# A nanobody against a Streptomyces PqqD family chaperone

The surface covered by this nanobody combined a stretch of β-strands with the neighbouring helices, offering exposed backbone, hydrophobic side chains and several charges. It belonged to a lasso peptide biosynthesis PqqD family chaperone from Streptomyces. All structures and binding effects described here were predicted by computer, and none was measured in a laboratory.

Target sequence: MTMTLRPGVVTADTEYGMALLDQNSGEYFTLNPTAALIVRTLLDGTSRQQAVTTLTDRYDVTAEQVQEDITRILQELHAARLLAA

Starting nanobody: QVQLVESGGGLVQAGGSLRLSCAASGRTESIDLMGWFRQAPGKEREIVGAIPVRDDTTYYADSVRGRVTISRDYAQNTVYLQMNSLKPEDTAVYYCAAYLPPRGSGYSLRKLDLYWGQGTQVTVSS

Co-folded model of the target and the binder:
Amino acid sequence: MTMTLRPGVVTADTEYGMALLDQNSGEYFTLNPTAALIVRTLLDGTSRQQAVTTLTDRYDVTAEQVQEDITRILQELHAARLLAA
Amino acid sequence: QVQLVESGGGLVQAGGSLRLSCAASGRTESIDLMGWFRQAPGKEREIVGAIPVRDDTTYYADSVRGRVTISRDYAQNTVYLQMNSLKPEDTAVYYCAAYLPPRGSGYSLRKLDLYWGQGTQVTVSS
């Protein structure tokens, strides 16, 4: 499964993470550094499993922790209506 | 509280140019981003573009890309919208907007609070 943002949602890297602007609504969001890293990895077209592998290979974190963080941020993005169906 | 006052609107011929200004006052130190929106008669308000206070990445809607420029002064309390090659479909009320961090808990994803000015009319004649 590949994560895709809704059409009209644009992103930018920031010094503290990532910013998202929903051009449809004009709403603006920020992601903290950990969430921004996860979102960047998923937006590169990687699967959830590939993202887990990439992050555990690069950082001192468990696959379990990465899976939990991915679940949480995807839920937050969904609740904010930032994800494509 | 943040107060936003737009100016520079008016009547202009198609193909012409217009520069809008937005002065922010009040608690401006908390502003993370400023932007411009517009609302044409019978349409929903839409973003024109936005400029973050702390970096150079400016966002422009596809409908105006290449024809508008958002800039700010060094005080970062005033933002400008330079509009060129104006078309009749650019006729709208243009609103300045400011985005401030929300109060409350820190989620991984945070939605900024949005504040509006009163708007300034731009009319482009054919």
């Amino acid at each position: 499964m590949t994560m895709t943002l809704r059409p009209g949602v644009v992103t930018a890297d920031t010094e503290y993470g990532m910013a998202l602007l929903d051009q449809n609504s004009g709403e603006y969001f920020t992601l903290n550094p950990t969430a921004a890293l996860i979102v960047r990895t998923l937006l590169d077209g990687t699967s959830r499993q590939q993202a887990v592998t990439t992050l555990t290979d690069r950082y001192d974190v468990t696959a379990e922790q990465v899976q939990e963080d991915i679940t949480r941020i995807l839920q937050e993005l969904h609740a904010a209506r930032l994800l494509a169906a | 509280q943040v107060q936003l006052v737009e100016s520079g609107g008016g009547l202009v011929q198609a193909g012409g140019s217009l520069r809008l200004s937005c002065a922010a006052s009040g608690r401006t130190e908390s502003i993370d981003l400023m932007g411009w929106f517009r609302q044409a008669p019978g349409k929903e308000r839409e973003i024109v573009g936005a400029i973050p206070v702390r970096d150079d990445t400016t966002y422009y809607a596809d409908s105006v890309r290449g024809r508008v420029t958002i800039s700010r002064d060094y005080a970062q309390n005033t933002v400008y919208l330079q509009m060129n090659s104006l078309k009749p479909e650019d006729t709208a009320v243009y609103y300045c907007a400011a985005y401030l961090p929300p109060r409350g808990s820190g989620y991984s994803l945070r939605k900024l609070d949005l504040y509006w000015g009163q708007g300034t009319q731009v009319t482009v004649s054919s």

Residues are numbered sequentially along each chain, without an antibody numbering scheme. Every substitution was in the nanobody, and each variant was built from and compared with the reference, the best design up to that point.

## CDR3 and the target's strands

The first variant combined Ser108→Asp and Arg110→Val in CDR3. The backbone of Ser108 had hydrogen-bonded to target Asn32 and Glu76, and that of Arg110 to target Thr30. The variant ranked about level and was not kept. Those bonds survived, while Asp108 added a side-chain hydrogen bond to the target's Asn32, packing against Asn32, Ala35 and Ile73, and a salt bridge with Arg72. It also lay near the like-charged Glu76, which may have offset these gains.

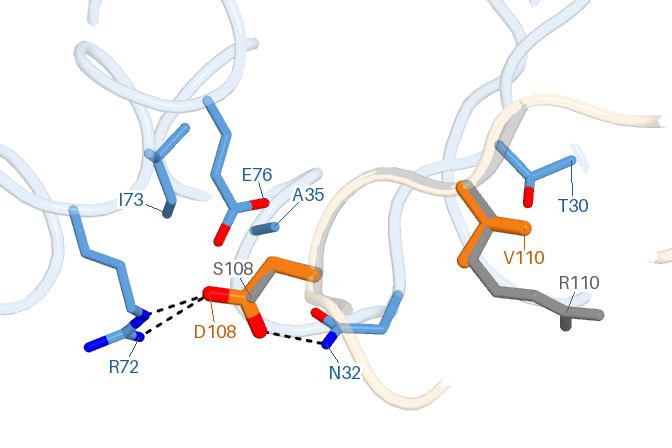
Ser108→Asp and Arg110→Val near target Thr30, Asn32, Arg72 and Glu76, with old side chains gray, new ones orange and target residues blue. Only one of the repeated predictions is pictured each time, with dashes for its possible hydrogen bonds; only those that persist from model to model count as bonds in the text.

Tyr99→Val altered a CDR3 residue that hydrogen-bonded to the backbone of target Gly26 and packed against target Tyr28. This variant came out far behind in the prediction, with no reliable binding pose. Valine has neither the hydroxyl nor the reach of tyrosine, so both contacts were probably beyond it.

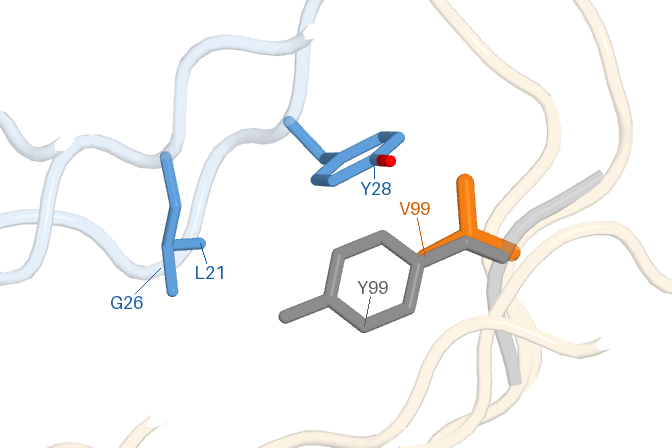
Tyr99→Val, laid onto the earlier pose, with target Leu21, Gly26 and Tyr28.

Tyr59→Asp in CDR2 was paired with Leu112→Val in CDR3. Tyr59 had rested on target Leu21, while Leu112 had both paired with the backbone of target Tyr28 and packed against that residue. The modelled interface deteriorated sharply, and no dependable pose emerged. A carboxylate is a poor partner for leucine, but this pair alone could not apportion the loss.

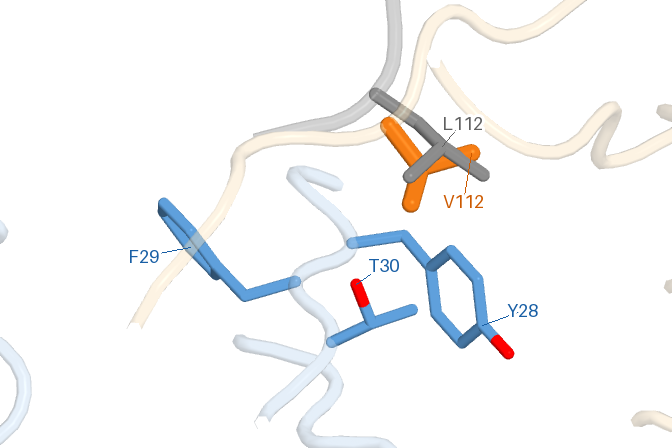
Leu112→Val with target Tyr28, Phe29 and Thr30.

Leu112→Val was then made alone, shortening the side chain against target Tyr28. It ranked lower, although valine kept both interactions and also touched target Phe29. The contacts did not explain the decline. Its smaller size suggested that Tyr59→Asp had added to the preceding loss.

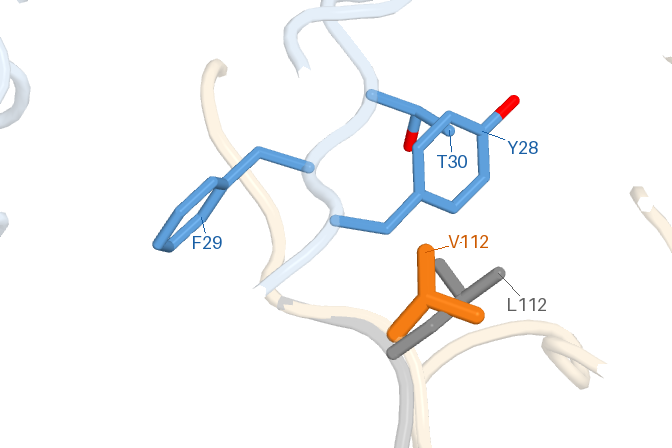
The single substitution Leu112→Val beside target Tyr28, Phe29 and Thr30.

## The helical face and the Tyr28 patch

Ser108→Arg came with Lys111→Ile. Ser108 had made only backbone bonds, whereas Lys111 had lain against target Glu27 and Phe29 and formed a salt bridge with Glu27. The pair ranked much lower and could not be placed confidently on the target. Isoleucine cannot form that salt bridge, and arginine might have been repelled by target Arg72, so either could have contributed.

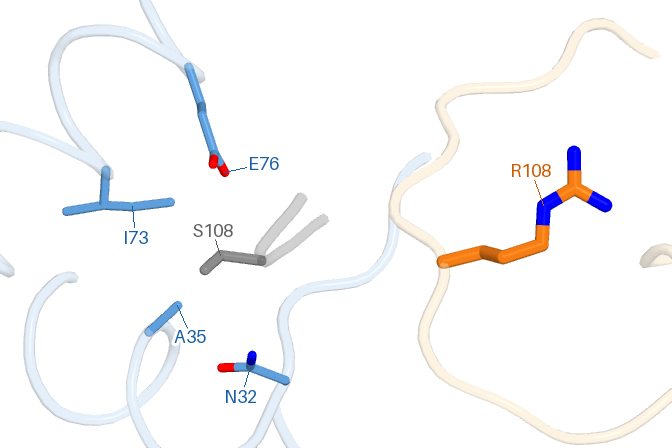
Ser108→Arg, laid onto the earlier pose, with target Asn32, Ala35, Ile73 and Glu76.

Ser108→Leu put a hydrophobic side chain on the backbone that bonded to target Asn32 and Glu76. The prediction was essentially unchanged, and the reference stayed. Leucine packed against the target's Ala35, Arg72 and Ile73 and kept the Asn32 bond, but lost the one to Glu76. The position evidently had room for a larger residue, without a net benefit here.

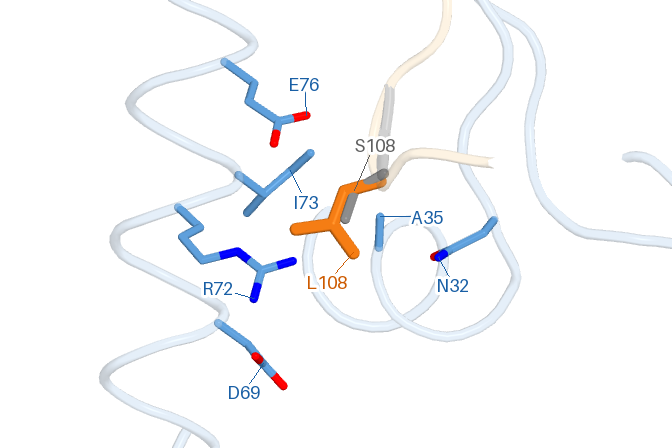
Ser108→Leu among target Asn32, Ala35, Arg72, Ile73 and Glu76.

In CDR1, Leu33→Phe enlarged a side chain that packed against target Tyr28. The variant fell far behind in the prediction and gave no trustworthy pose. Aromatic rings often pack well together, but this space may have suited leucine's shape better.

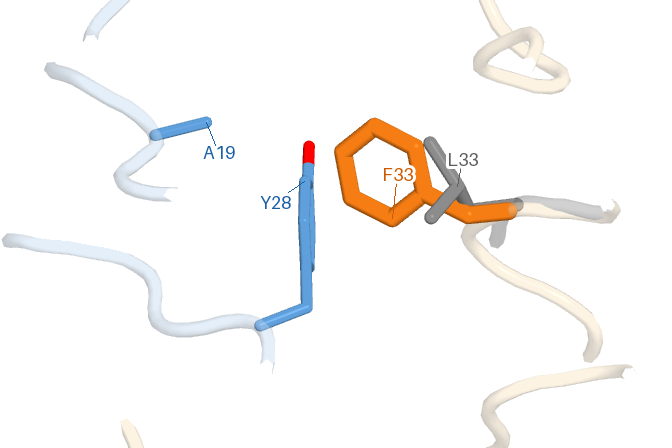
Leu33→Phe, laid onto the earlier pose, with target Ala19 and Tyr28.

Leu109→Ala trimmed a CDR3 residue nestled among the target's Phe29, Leu31, Glu76, Leu77 and Leu82, its backbone bonded to Glu76. The modelled interface deteriorated severely, leaving the pose uncertain. A methyl group would leave this largely hydrophobic pocket between strand and helix mostly empty, which implied that Leu109 was an anchor.

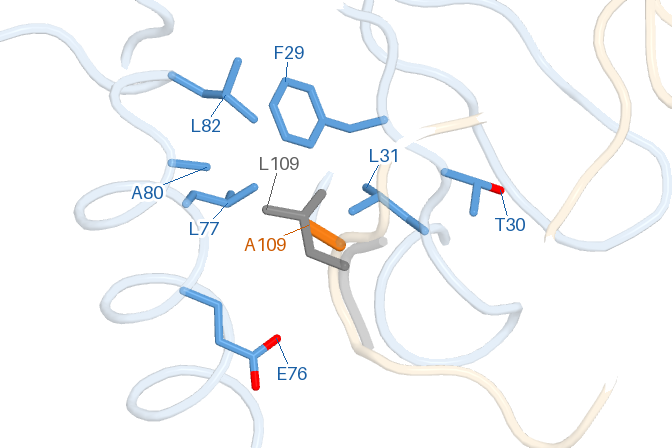
Leu109→Ala with target Phe29, Leu31, Glu76, Leu77 and Leu82.

Tyr99→Leu and Ser108→Leu together changed the residue touching target Gly26 and Tyr28 and the one bonded to target Asn32 and Glu76. This variant ranked far lower, without a credible pose. Because Leu108 alone had been neutral, position 99 was the likely cause. Like valine, leucine lacked tyrosine's ring and hydroxyl.

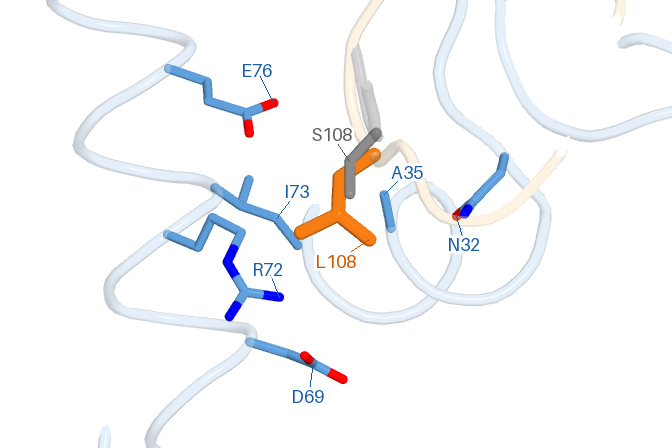
Ser108→Leu from the double variant, with target Asn32, Ala35, Arg72, Ile73 and Glu76.

## The CDR3 backbone

Tyr107→Gly removed a large side chain from a residue that only grazed target Glu76. It came out ahead in the prediction and became the reference. Glycine merely brushed target Asn32 and Glu76, so new contacts did not account for the gain. Its backbone freedom may have helped the loop settle.

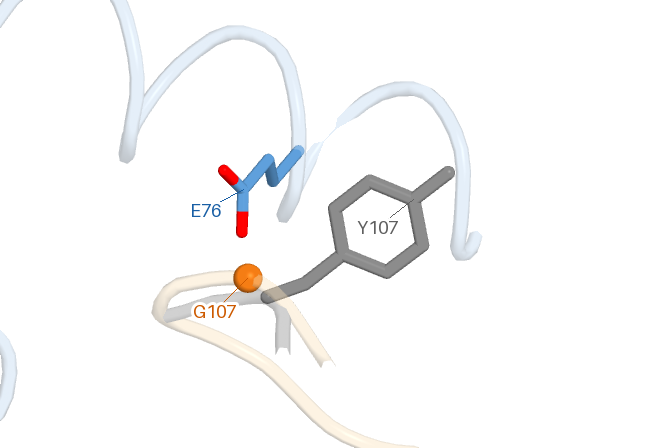
Tyr107→Gly near target Glu76.

Arg110→Ile changed a residue whose only contact was a backbone bond to target Thr30. The modelled interface improved, and isoleucine was carried forward alongside Gly107. The bond remained, and the nanobody's Tyr59 gained packing against target Val10. A β-branched residue may have favoured the extended backbone needed for strand pairing. Valine, also β-branched, had brought no net gain earlier, but it had been accompanied by Asp108 and Tyr107, so the explanation remained tentative.

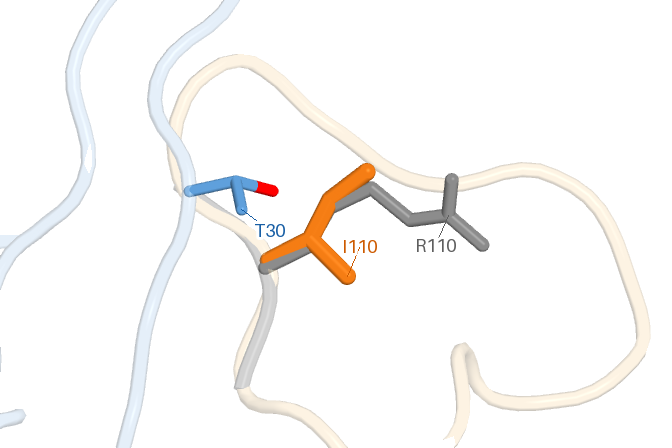
Arg110→Ile opposite target Thr30.

## CDR2 and the strand surface

Thr57→Ile altered a CDR2 residue with no persistent target contact. The variant ranked lower. Isoleucine only skimmed target Ala12 and Asp13, perhaps burying too little surface to repay the loss of a polar group.

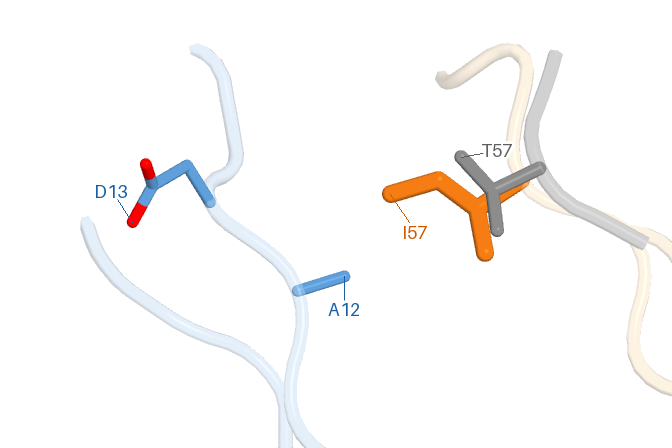
Thr57→Ile near target Ala12 and Asp13.

Tyr59→Gly was combined with Lys111→Thr. Tyr59 had covered target Val10 and Leu21, and Lys111 had engaged target Glu27 and Phe29. The pair came out far behind in the prediction. Gly59 made no lasting contact, and Thr111 retained only Phe29. Hydrophobic packing and a salt bridge had vanished together, so their separate costs were unknown.

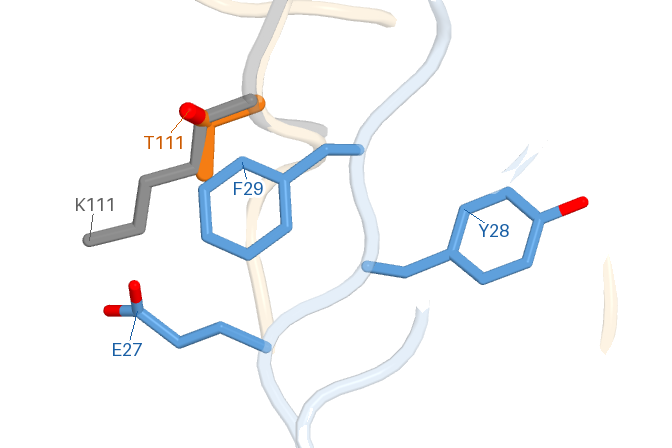
Lys111→Thr with target Glu27, Tyr28 and Phe29.

## The pocket and the surrounding loops

Ser108→Asp was next tried with Leu109→Phe. In this reference, Ser108 bonded only to the backbone of target Asn32, while Leu109 occupied the hydrophobic pocket and bonded to target Glu76. The variant ranked higher and became the reference, retaining Gly107 and Ile110.

Phe109 touched the same pocket residues, though the backbone bond to Glu76 was lost. Asp108 kept the Asn32 bond, packed against the target's Ala35 and Ile73, and formed a salt bridge with Arg72, despite the nearby negative charges of Asp69 and Glu76. A fuller pocket, the salt bridge or both might have helped, since neither substitution was tested alone.

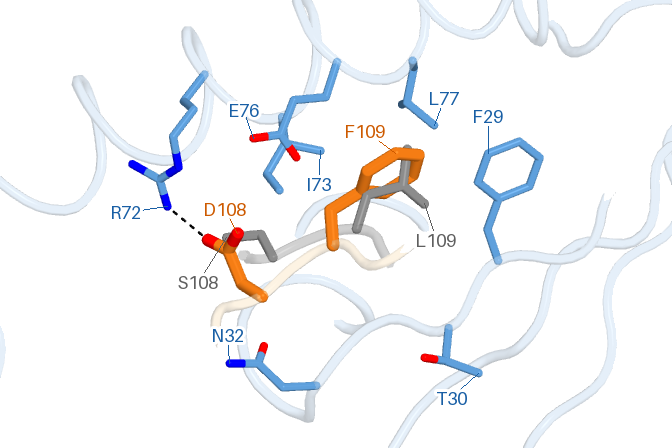
Leu109→Phe and Ser108→Asp with target Phe29, Asn32, Arg72, Ile73, Glu76 and Leu77.

Leu33→Tyr revisited the CDR1 contact with target Tyr28. The modelled interface deteriorated. Tyr33 still packed against Tyr28, now joined by the nanobody's Ala50, but Tyr59 lost contact with target Val10. The larger ring may have shifted the fit, consistent with the earlier result for phenylalanine.

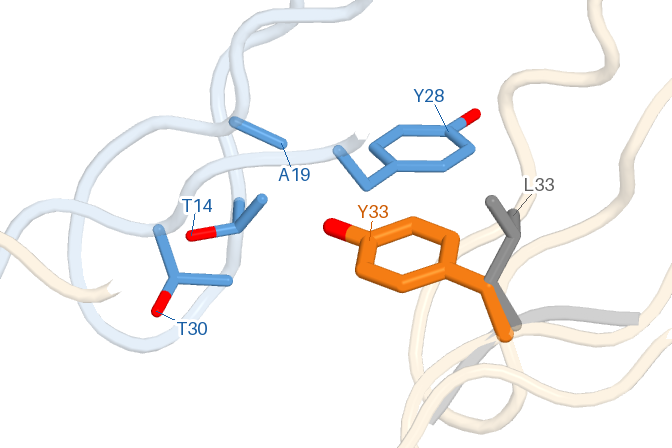
Leu33→Tyr with target Thr14, Ala19, Tyr28 and Thr30.

Lys111→Gly removed the side chain that lay along target Phe29 and paired with target Glu27. This variant ranked much lower. Glycine made only glancing contact with the target's Tyr28 and Phe29. Lysine had probably served through both its charge and its hydrocarbon stem, and glycine may also have loosened the paired backbone.

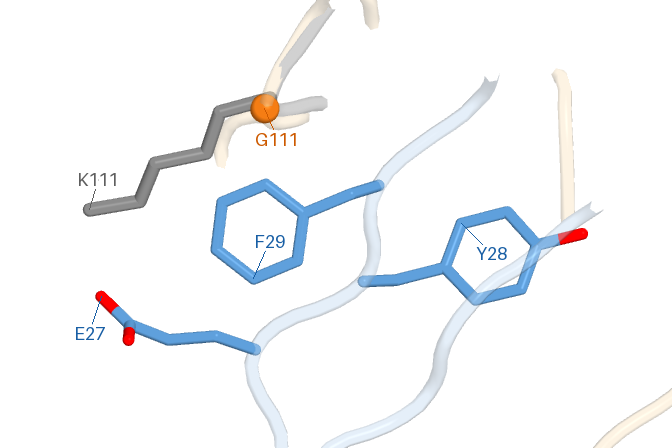
Lys111→Gly with target Glu27, Tyr28 and Phe29.

Arg54→Asp reversed a charge in CDR2. Arg54 had touched target Tyr16 in the starting design but had no consistent contact in this reference. The variant came out behind in the prediction. Aspartate made no stable contact either, so any explanation, such as longer-range repulsion from target Glu15, was speculative.

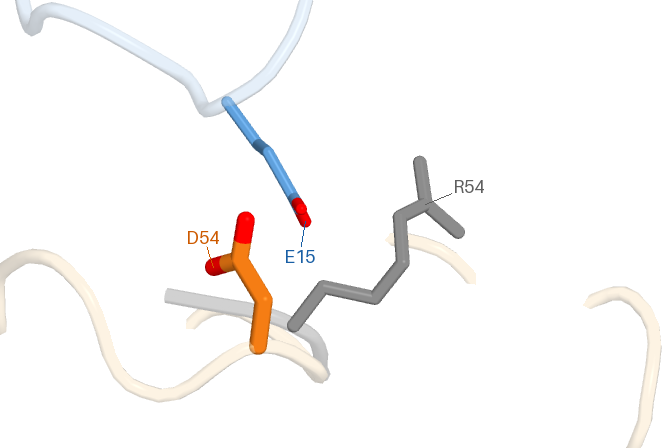
Arg54→Asp with target Glu15.

## The assembled interface

The best design carried Tyr107→Gly, Ser108→Asp, Leu109→Phe and Arg110→Ile, all in CDR3. It ranked far higher than the starting nanobody, and its interface was predicted with confidence.

Final nanobody: QVQLVESGGGLVQAGGSLRLSCAASGRTESIDLMGWFRQAPGKEREIVGAIPVRDDTTYYADSVRGRVTISRDYAQNTVYLQMNSLKPEDTAVYYCAAYLPPRGSGGDFIKLDLYWGQGTQVTVSS

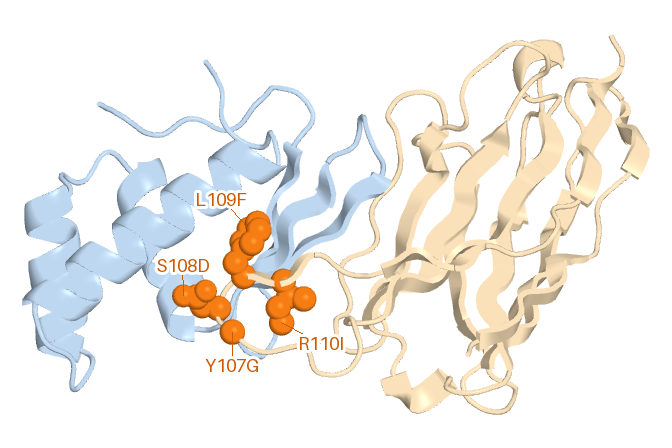
The final complex, with the target pale blue, the nanobody pale orange and side chains that differ from the start as orange spheres.

The predictions favoured a CDR3 whose backbone at 108, 110 and 112 paired with target Asn32, Thr30 and Tyr28. Along it, they favoured a large hydrophobic residue at 109 for the pocket, lysine at 111 for target Glu27 and Phe29, and leucine at 112. Glycine at 107 and isoleucine at 110 helped without new bonds of their own. Position 108 tolerated serine, leucine or aspartate, the last reaching target Arg72.

Around this segment, the preferred arrangement had Tyr99 bridging target Gly26 and Tyr28, Leu33 against target Tyr28, and Tyr59 over target Val10 and Leu21, although position 59 was never varied alone. The predictions argued against emptying the pocket, replacing Tyr99 with aliphatic residues, giving up Lys111, shortening Leu112 or placing aromatic rings at 33. At the periphery, they also disfavoured isoleucine at 57 and aspartate at 54.